The target was ferrous iron transport protein A from Limisphaerales: MRKKSHSVVRDLKECPHPDVCPLAHCLAGTSARIKRLSVTPDVAERLREMGVFEEQEVRLVLQGNNIICKVCNARVGISKRLAEHILVKPVNGAAKATD

The starting antibody Fv, numbered sequentially along each chain, was: VH: DVQLQESGPSLVKPSQTLSLTCSVTGDSIELDFWSWIRKFPGNRLEYMGYVFKEDNTYYNPSLKSRISITRDTSKNQYYLDLNSVTTEDTATYYCANLMLEYWGQGTLVTVSA VL: DIVLTQSPATLSVTPGNSVSLSCRASQSISDVLHWYQQKSHESPRLLIKYASERASGIPSRFRGRGRGTRFRLSINSVETEDFGMYFCQQSNSSNLTFGGGTKLEIK

All structures and binding changes here were computed from modelled interfaces, and none was measured.

## Mutant 1: heavy-chain N56D

Heavy-chain N56, in CDR-H2, rested against R46 on a target helix. With N56D in the binder, predicted affinity held. The aspartate kept the contact and added a salt bridge to target R46. An exposed ion pair may only repay the cost of shedding water, which could explain the lack of gain. The starting design remained the running best.

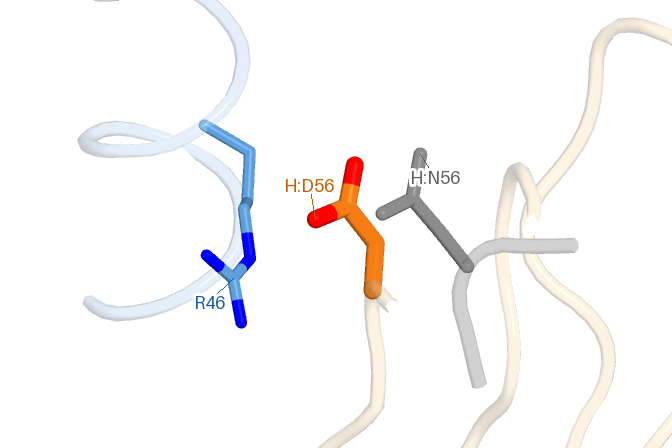
Heavy-chain N56D beside target R46, with the old side chain in gray, the new one in orange and the target in blue. Here and below, any dashes link polar atoms that lie close in one sampled model; the text counts only contacts that most of the models share.

## Mutant 2: heavy-chain Y58F

Y58F removed the hydroxyl from a CDR-H2 tyrosine that only grazed target D42. It left the binder no more or less sticky in the model. Phenylalanine made the same glancing contact, so the hydroxyl probably contributed little. The mutation was not kept.

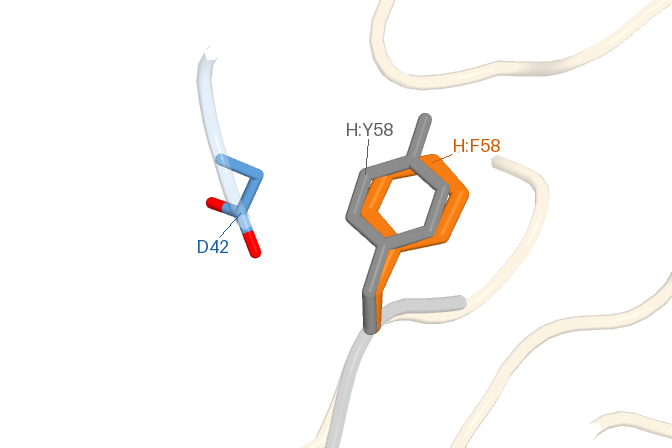
Heavy-chain Y58F with target D42.

## Mutant 3: heavy-chain Y50F

Y50F made the same substitution at another CDR-H2 tyrosine, which hydrogen-bonded to target D42 and leaned on V43. The binder came out likely far looser than the running best, and the mutation was dropped. The model could not place this mutant reliably, so its contacts were unknown. Since only a hydroxyl had gone, the bond to target D42 may have helped anchor the complex.

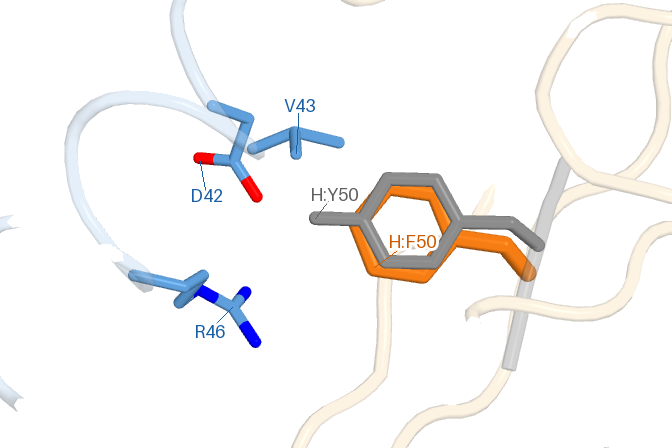
Heavy-chain Y50F with target D42, V43 and R46.

## Mutant 4: light-chain V32R

Light-chain V32, in CDR-L1, had no consistent contact with the target. The V32R mutant looked like a far better binder in the prediction and became the running best. Arginine hydrogen-bonded to the backbone of target L37 and V39, where a strand runs into a loop. Its length and hydrogen-bond donors probably let it use backbone carbonyls that a short, nonpolar valine could not.

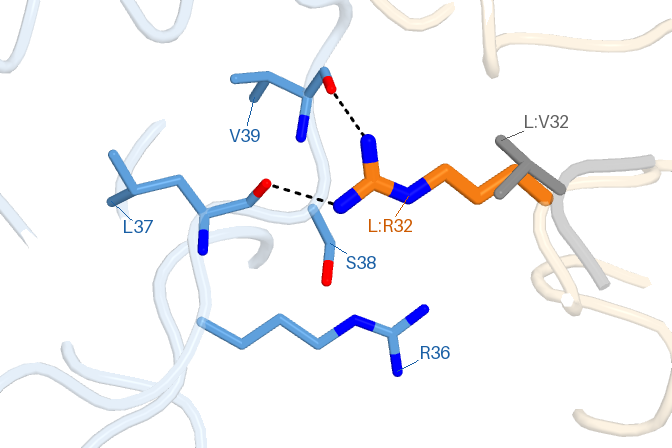
Light-chain V32R with target R36, L37, S38 and V39.

## Mutant 5: heavy-chain G26S + light-chain L96H

Heavy-chain G26, in CDR-H1, made no lasting target contact, while light-chain L96, in CDR-L3, lay against target T40. When both mutations were applied, predicted binding went up, and the pair joined the running best.

The serine brushed target N65, the histidine stayed against T40, and heavy-chain framework residue V2 gained a contact with target R81. Serine may have steadied its loop, and histidine may have suited the polar threonine. The contacts did not clearly explain the gain, however, and neither mutation was tested alone.

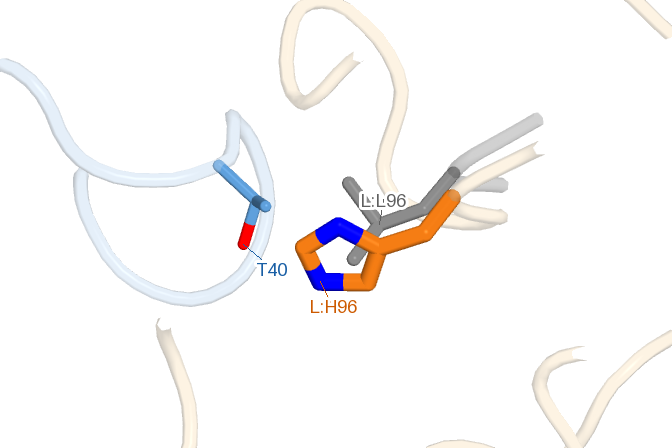
Light-chain L96H with target T40.

## Mutant 6: heavy-chain S28Q

Heavy-chain S28, in CDR-H1, sat at the fringe of target R81. With S28Q, the prediction was a far poorer binder, and serine was retained.

Glutamine formed a hydrogen bond to target N66, and heavy-chain L31 and K53 picked up contacts with target S79 and M50. However, heavy-chain D32 lost its salt bridge to target R81, W34 lost its contact with that arginine, and D27 left target N65. The longer side chain seemed to have gained its bond at the expense of the arrangement around target R81.

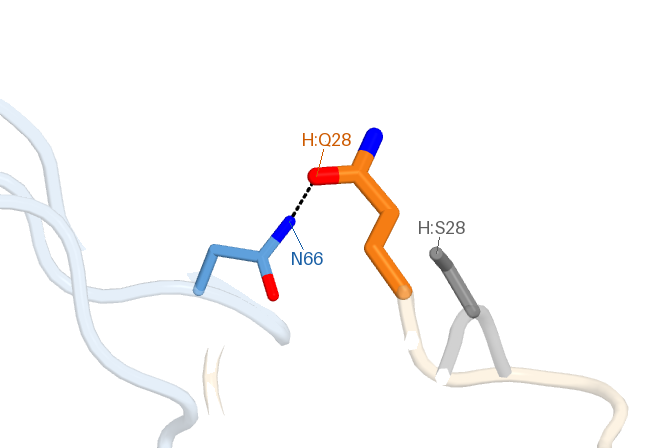
Heavy-chain S28Q with target N66.

## Mutant 7: heavy-chain Y50R

In the running best, heavy-chain Y50 lay against target V43 and now hydrogen-bonded to R46. Putting Y50R into the binder raised its predicted affinity, and the mutation was carried forward.

Arginine kept the contact with target V43, formed a salt bridge with D42, and both touched and hydrogen-bonded to T40. Heavy-chain E54 also gained a salt bridge to target R46. Arginine probably suited the start of this helix because its aliphatic stem could cover the valine while its charged tip met the polar residues.

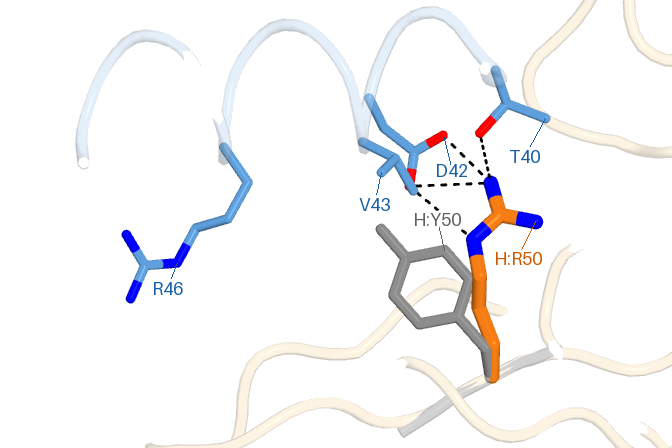
Heavy-chain Y50R with target T40, D42, V43 and R46.

## Mutant 8: heavy-chain R50F

R50F put an aromatic ring in place of the arginine that engaged target T40, D42 and V43. It rendered the modelled binder far less sticky, so arginine stayed.

Phenylalanine lay against target D42 and V43 but could make neither the salt bridge nor the hydrogen bond. Heavy-chain F52 and E54 lost hold of target R46, and heavy-chain L98 left target V39, although heavy-chain T57 gained a backbone hydrogen bond to R46. As in mutant 3, nonpolar bulk alone appeared insufficient beside the target's aspartate.

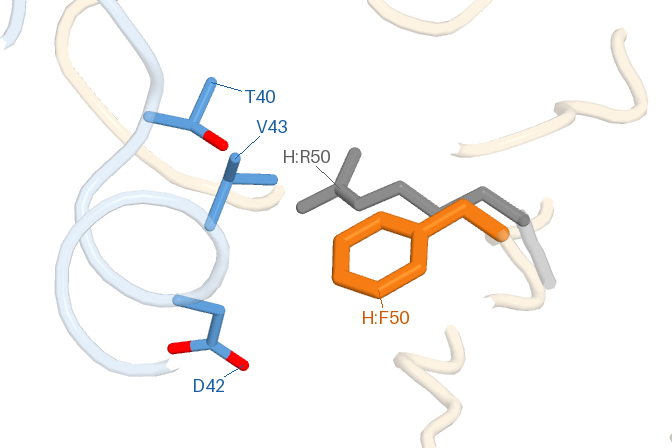
Heavy-chain R50F with target T40, D42 and V43.

## Mutant 9: heavy-chain Y102V + light-chain S94D

Heavy-chain Y102, in CDR-H3, rested on target R81. Light-chain S94, in CDR-L3, sat against target D42 and hydrogen-bonded to its backbone and side chain. The double mutant was likely a far looser binder than the running best and was set aside.

Valine no longer reached the target. Aspartate kept the backbone bond, hydrogen-bonded to target T40 and touched P41, but brought a negative charge close to D42. Among other losses, heavy-chain W34 and E54 parted from target R81 and R46, respectively. Lost aromatic packing and charge repulsion were both plausible causes that this mutant could not separate.

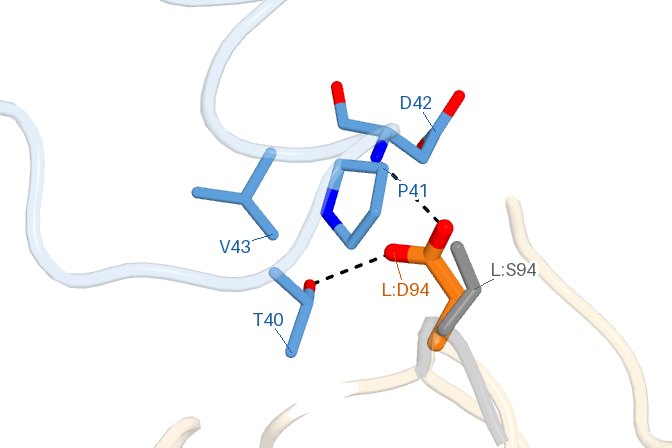
Light-chain S94D with target T40, P41, D42 and V43, with the old binder laid onto the new pose.

## Mutant 10: heavy-chain D27V + light-chain S93D

Heavy-chain D27, in CDR-H1, touched target N65 and formed a salt bridge with R81. Light-chain S93, in CDR-L3, skimmed target T40 and P41. This mutant looked like a far worse binder in the model and was not kept.

Valine still touched target N65 but could not pair with R81. Heavy-chain V2, D32 and W34 also lost their interactions with that arginine, while Y102 gained a hydrogen bond to it. The light-chain aspartate remained peripheral. The changes pointed toward D27V, though a cost from S93D could not be excluded.

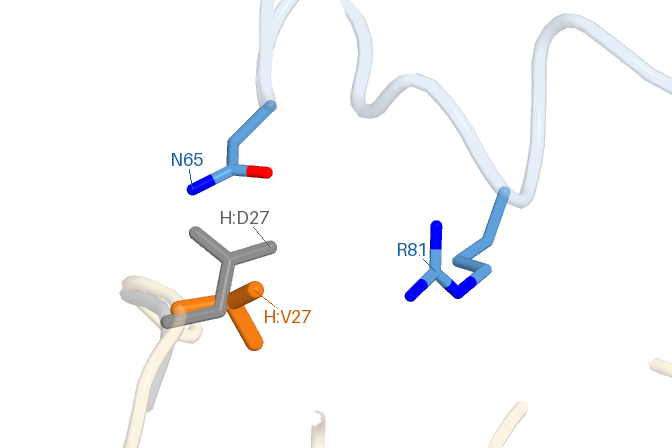
Heavy-chain D27V with target N65 and R81.

## Mutant 11: heavy-chain D27S

D27S changed only the aspartate that contacted target N65 and R81, this time to a small, neutral polar residue. Once it was applied, predicted binding went down, and D27 was retained.

Serine made no stable target contact, and heavy-chain W34 again lost target R81. Together with mutant 10, this suggested that the acid helped hold the target's arginine where other binder residues could meet it.

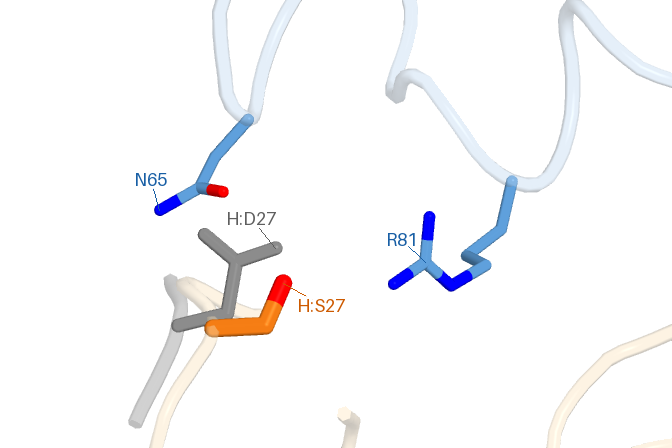
Heavy-chain D27S with target N65 and R81.

## Mutant 12: heavy-chain R50Y + light-chain N92K

R50Y restored the original tyrosine at the position facing target T40, D42 and V43, while N92K changed a CDR-L3 residue that just reached target P41. The pair gave what was likely a far poorer binder, and neither mutation was kept.

Tyrosine hydrogen-bonded to target D42 and touched V43, but the salt bridge and the T40 contacts were gone. Heavy-chain F52 and E54 also lost target R46. The lysine remained marginal. Mutant 7 suggested that giving up arginine explained some of the drop, but N92K may have added to it.

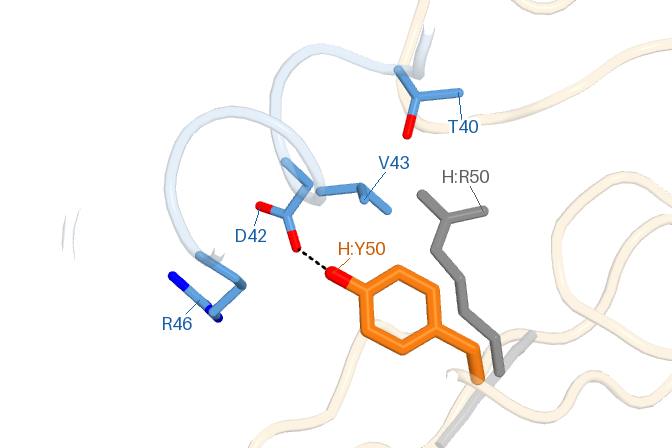
Heavy-chain R50Y with target T40, D42, V43 and R46.

## Mutant 13: heavy-chain F33L + R50S

Heavy-chain F33, in CDR-H1, bridged two target helices by contacting V43, R46 and L82, and R50 engaged the adjoining T40, D42 and V43. With both side chains made smaller, predicted affinity fell steeply, and the running best stood.

No dependable pose emerged, so new contacts could not be read. The mutations may have removed too much packing around target V43 along with the charge pairing at D42, but the share due to F33L was unknown.

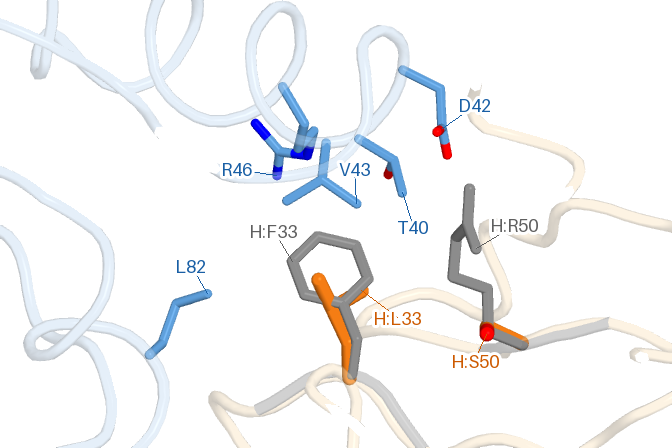
Heavy-chain F33L + R50S with target T40, D42, V43, R46 and L82, with the mutant laid onto the earlier design's pose.

## Mutant 14: heavy-chain F52Y

Heavy-chain F52, in CDR-H2, lay across target R46 and M50. F52Y made the binder neither more nor less sticky in the prediction and was not adopted. Tyrosine kept the contact with target R46, lost M50 and formed no hydrogen bond. The ring's contact with the arginine may have been the more useful part of this interaction.

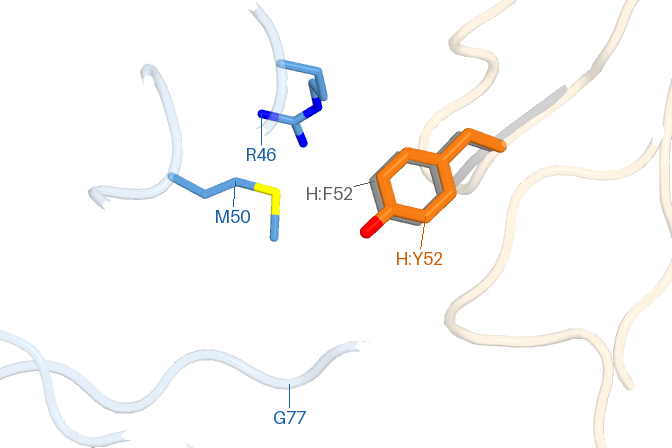
Heavy-chain F52Y with target R46, M50 and G77.

## Mutant 15: heavy-chain L98W + light-chain Y50F

Heavy-chain L98, in CDR-H3, nestled against target V39 and V43. Light-chain Y50, in CDR-L2, touched target S38 and H85, hydrogen-bonding to the backbone of the first and the side chain of the second. The mutant was likely far looser in binding than the running best and was discarded.

Tryptophan kept both valine contacts and extended to target L82 and H85, whereas phenylalanine lost the hydrogen bonds and only grazed S38. Heavy-chain D27, W34 and M99 lost contacts with target N65, R81 and V39, respectively. The large indole may have pushed its neighbours out of place, although the missing hydroxyl was also a possible cause.

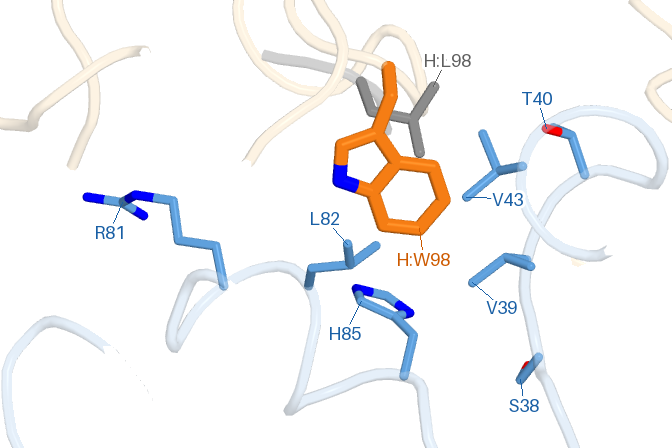
Heavy-chain L98W with target S38, V39, T40, V43, R81, L82 and H85.

## Mutant 16: heavy-chain R50N + light-chain R32Y

These mutations replaced both introduced arginines. Heavy-chain R50 had engaged target T40, D42 and V43, and light-chain R32 had touched target S38 and hydrogen-bonded to the V39 backbone. The mutant looked like a far worse binder in the model, so both arginines stayed.

The pose shifted. Asparagine hydrogen-bonded to target R46 instead, and tyrosine hardly reached V39. New hydrogen bonds elsewhere, to target R46 and the G77 backbone, apparently did not compensate. The arginines probably helped fix the binder's position along this loop and helix, though their separate contributions were not resolved here.

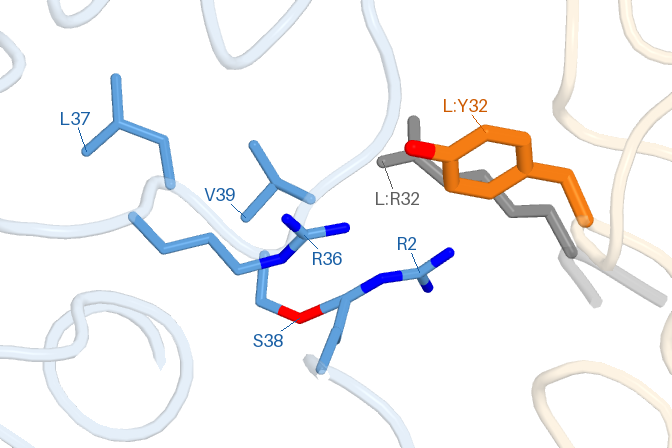
Light-chain R32Y with target R2, R36, L37, S38 and V39.

## Mutant 17: light-chain S93H

Light-chain S93 had only slight contact with target T40 and P41. When S93H was applied, predicted binding stayed flat, and serine was kept. Histidine touched the same residues just as lightly, suggesting an edge position with spare room but little to gain from this larger side chain.

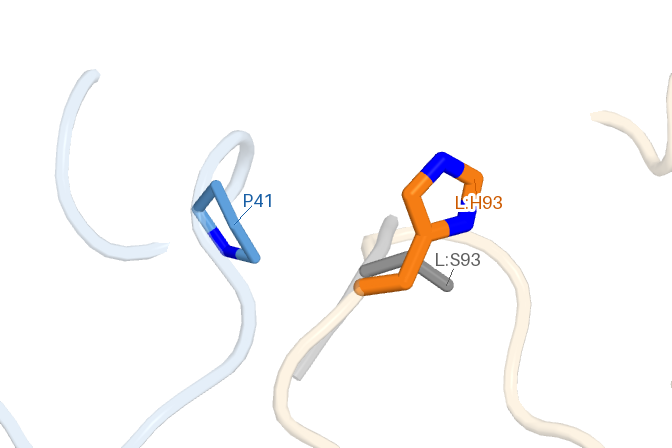
Light-chain S93H with target P41.

## Mutant 18: heavy-chain E54D + light-chain Y50A

Heavy-chain E54, in CDR-H2, formed a salt bridge with target R46, and light-chain Y50 made packing contacts and hydrogen bonds with target S38 and H85. The pair was likely on par with the running best in binding and was not carried forward.

The shorter acid preserved the salt bridge. Alanine lost touch with the target, and light-chain R32 lost its bond to the target V39 backbone. The contacts did not explain why these losses were tolerated. Unless E54D compensated, the tyrosine mattered less than it appeared to, which made L98W the likelier, though unproven, problem in mutant 15.

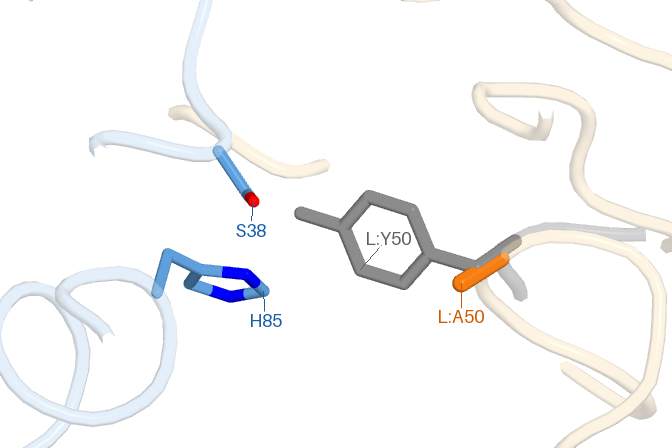
Light-chain Y50A with target S38 and H85.

## The final design

The best design overall was mutant 7, carrying heavy-chain G26S + Y50R and light-chain V32R + L96H. Its interface was modelled with confidence, and it was predicted to bind far better than the starting design.

Its sequence was: VH: DVQLQESGPSLVKPSQTLSLTCSVTSDSIELDFWSWIRKFPGNRLEYMGRVFKEDNTYYNPSLKSRISITRDTSKNQYYLDLNSVTTEDTATYYCANLMLEYWGQGTLVTVSA VL: DIVLTQSPATLSVTPGNSVSLSCRASQSISDRLHWYQQKSHESPRLLIKYASERASGIPSRFRGRGRGTRFRLSINSVETEDFGMYFCQQSNSSNHTFGGGTKLEIK

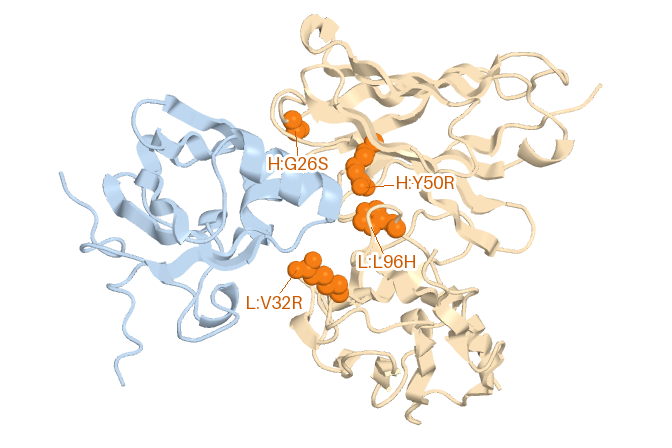
The whole final complex, with the target in pale blue, the binder in pale orange and the side chains that differ from the start as orange spheres.

## What the target wanted

The predictions favored long, positively charged hydrogen-bond donors along target L37 to V43. Arginine at light-chain 32 reached the exposed backbone, and arginine at heavy-chain 50 paired with D42 while contacting T40 and V43. Each improved predicted binding as a single mutation.

Around target R81, the predictions favored an acid at heavy-chain 27 and a small residue at 28, within a cluster that included heavy-chain D32, W34 and Y102. Heavy-chain F33 and L98 supplied hydrophobic packing around target V43, and light-chain S94 offered a neutral partner for D42, although these, like Y102, were changed only in double mutants. Heavy-chain L31 paired with the target S79 backbone and was never varied. The substitutions at heavy-chain 52, 56 and 58, and histidine at light-chain 93, made little difference.

The predictions argued against phenylalanine or short side chains at heavy-chain 50, and against removing the charge at heavy-chain 27. Less certainly, they disfavored an acid beside target D42 and extra bulk at heavy-chain 98. New contacts generally did not pay when they came with losses around target D42 or R81.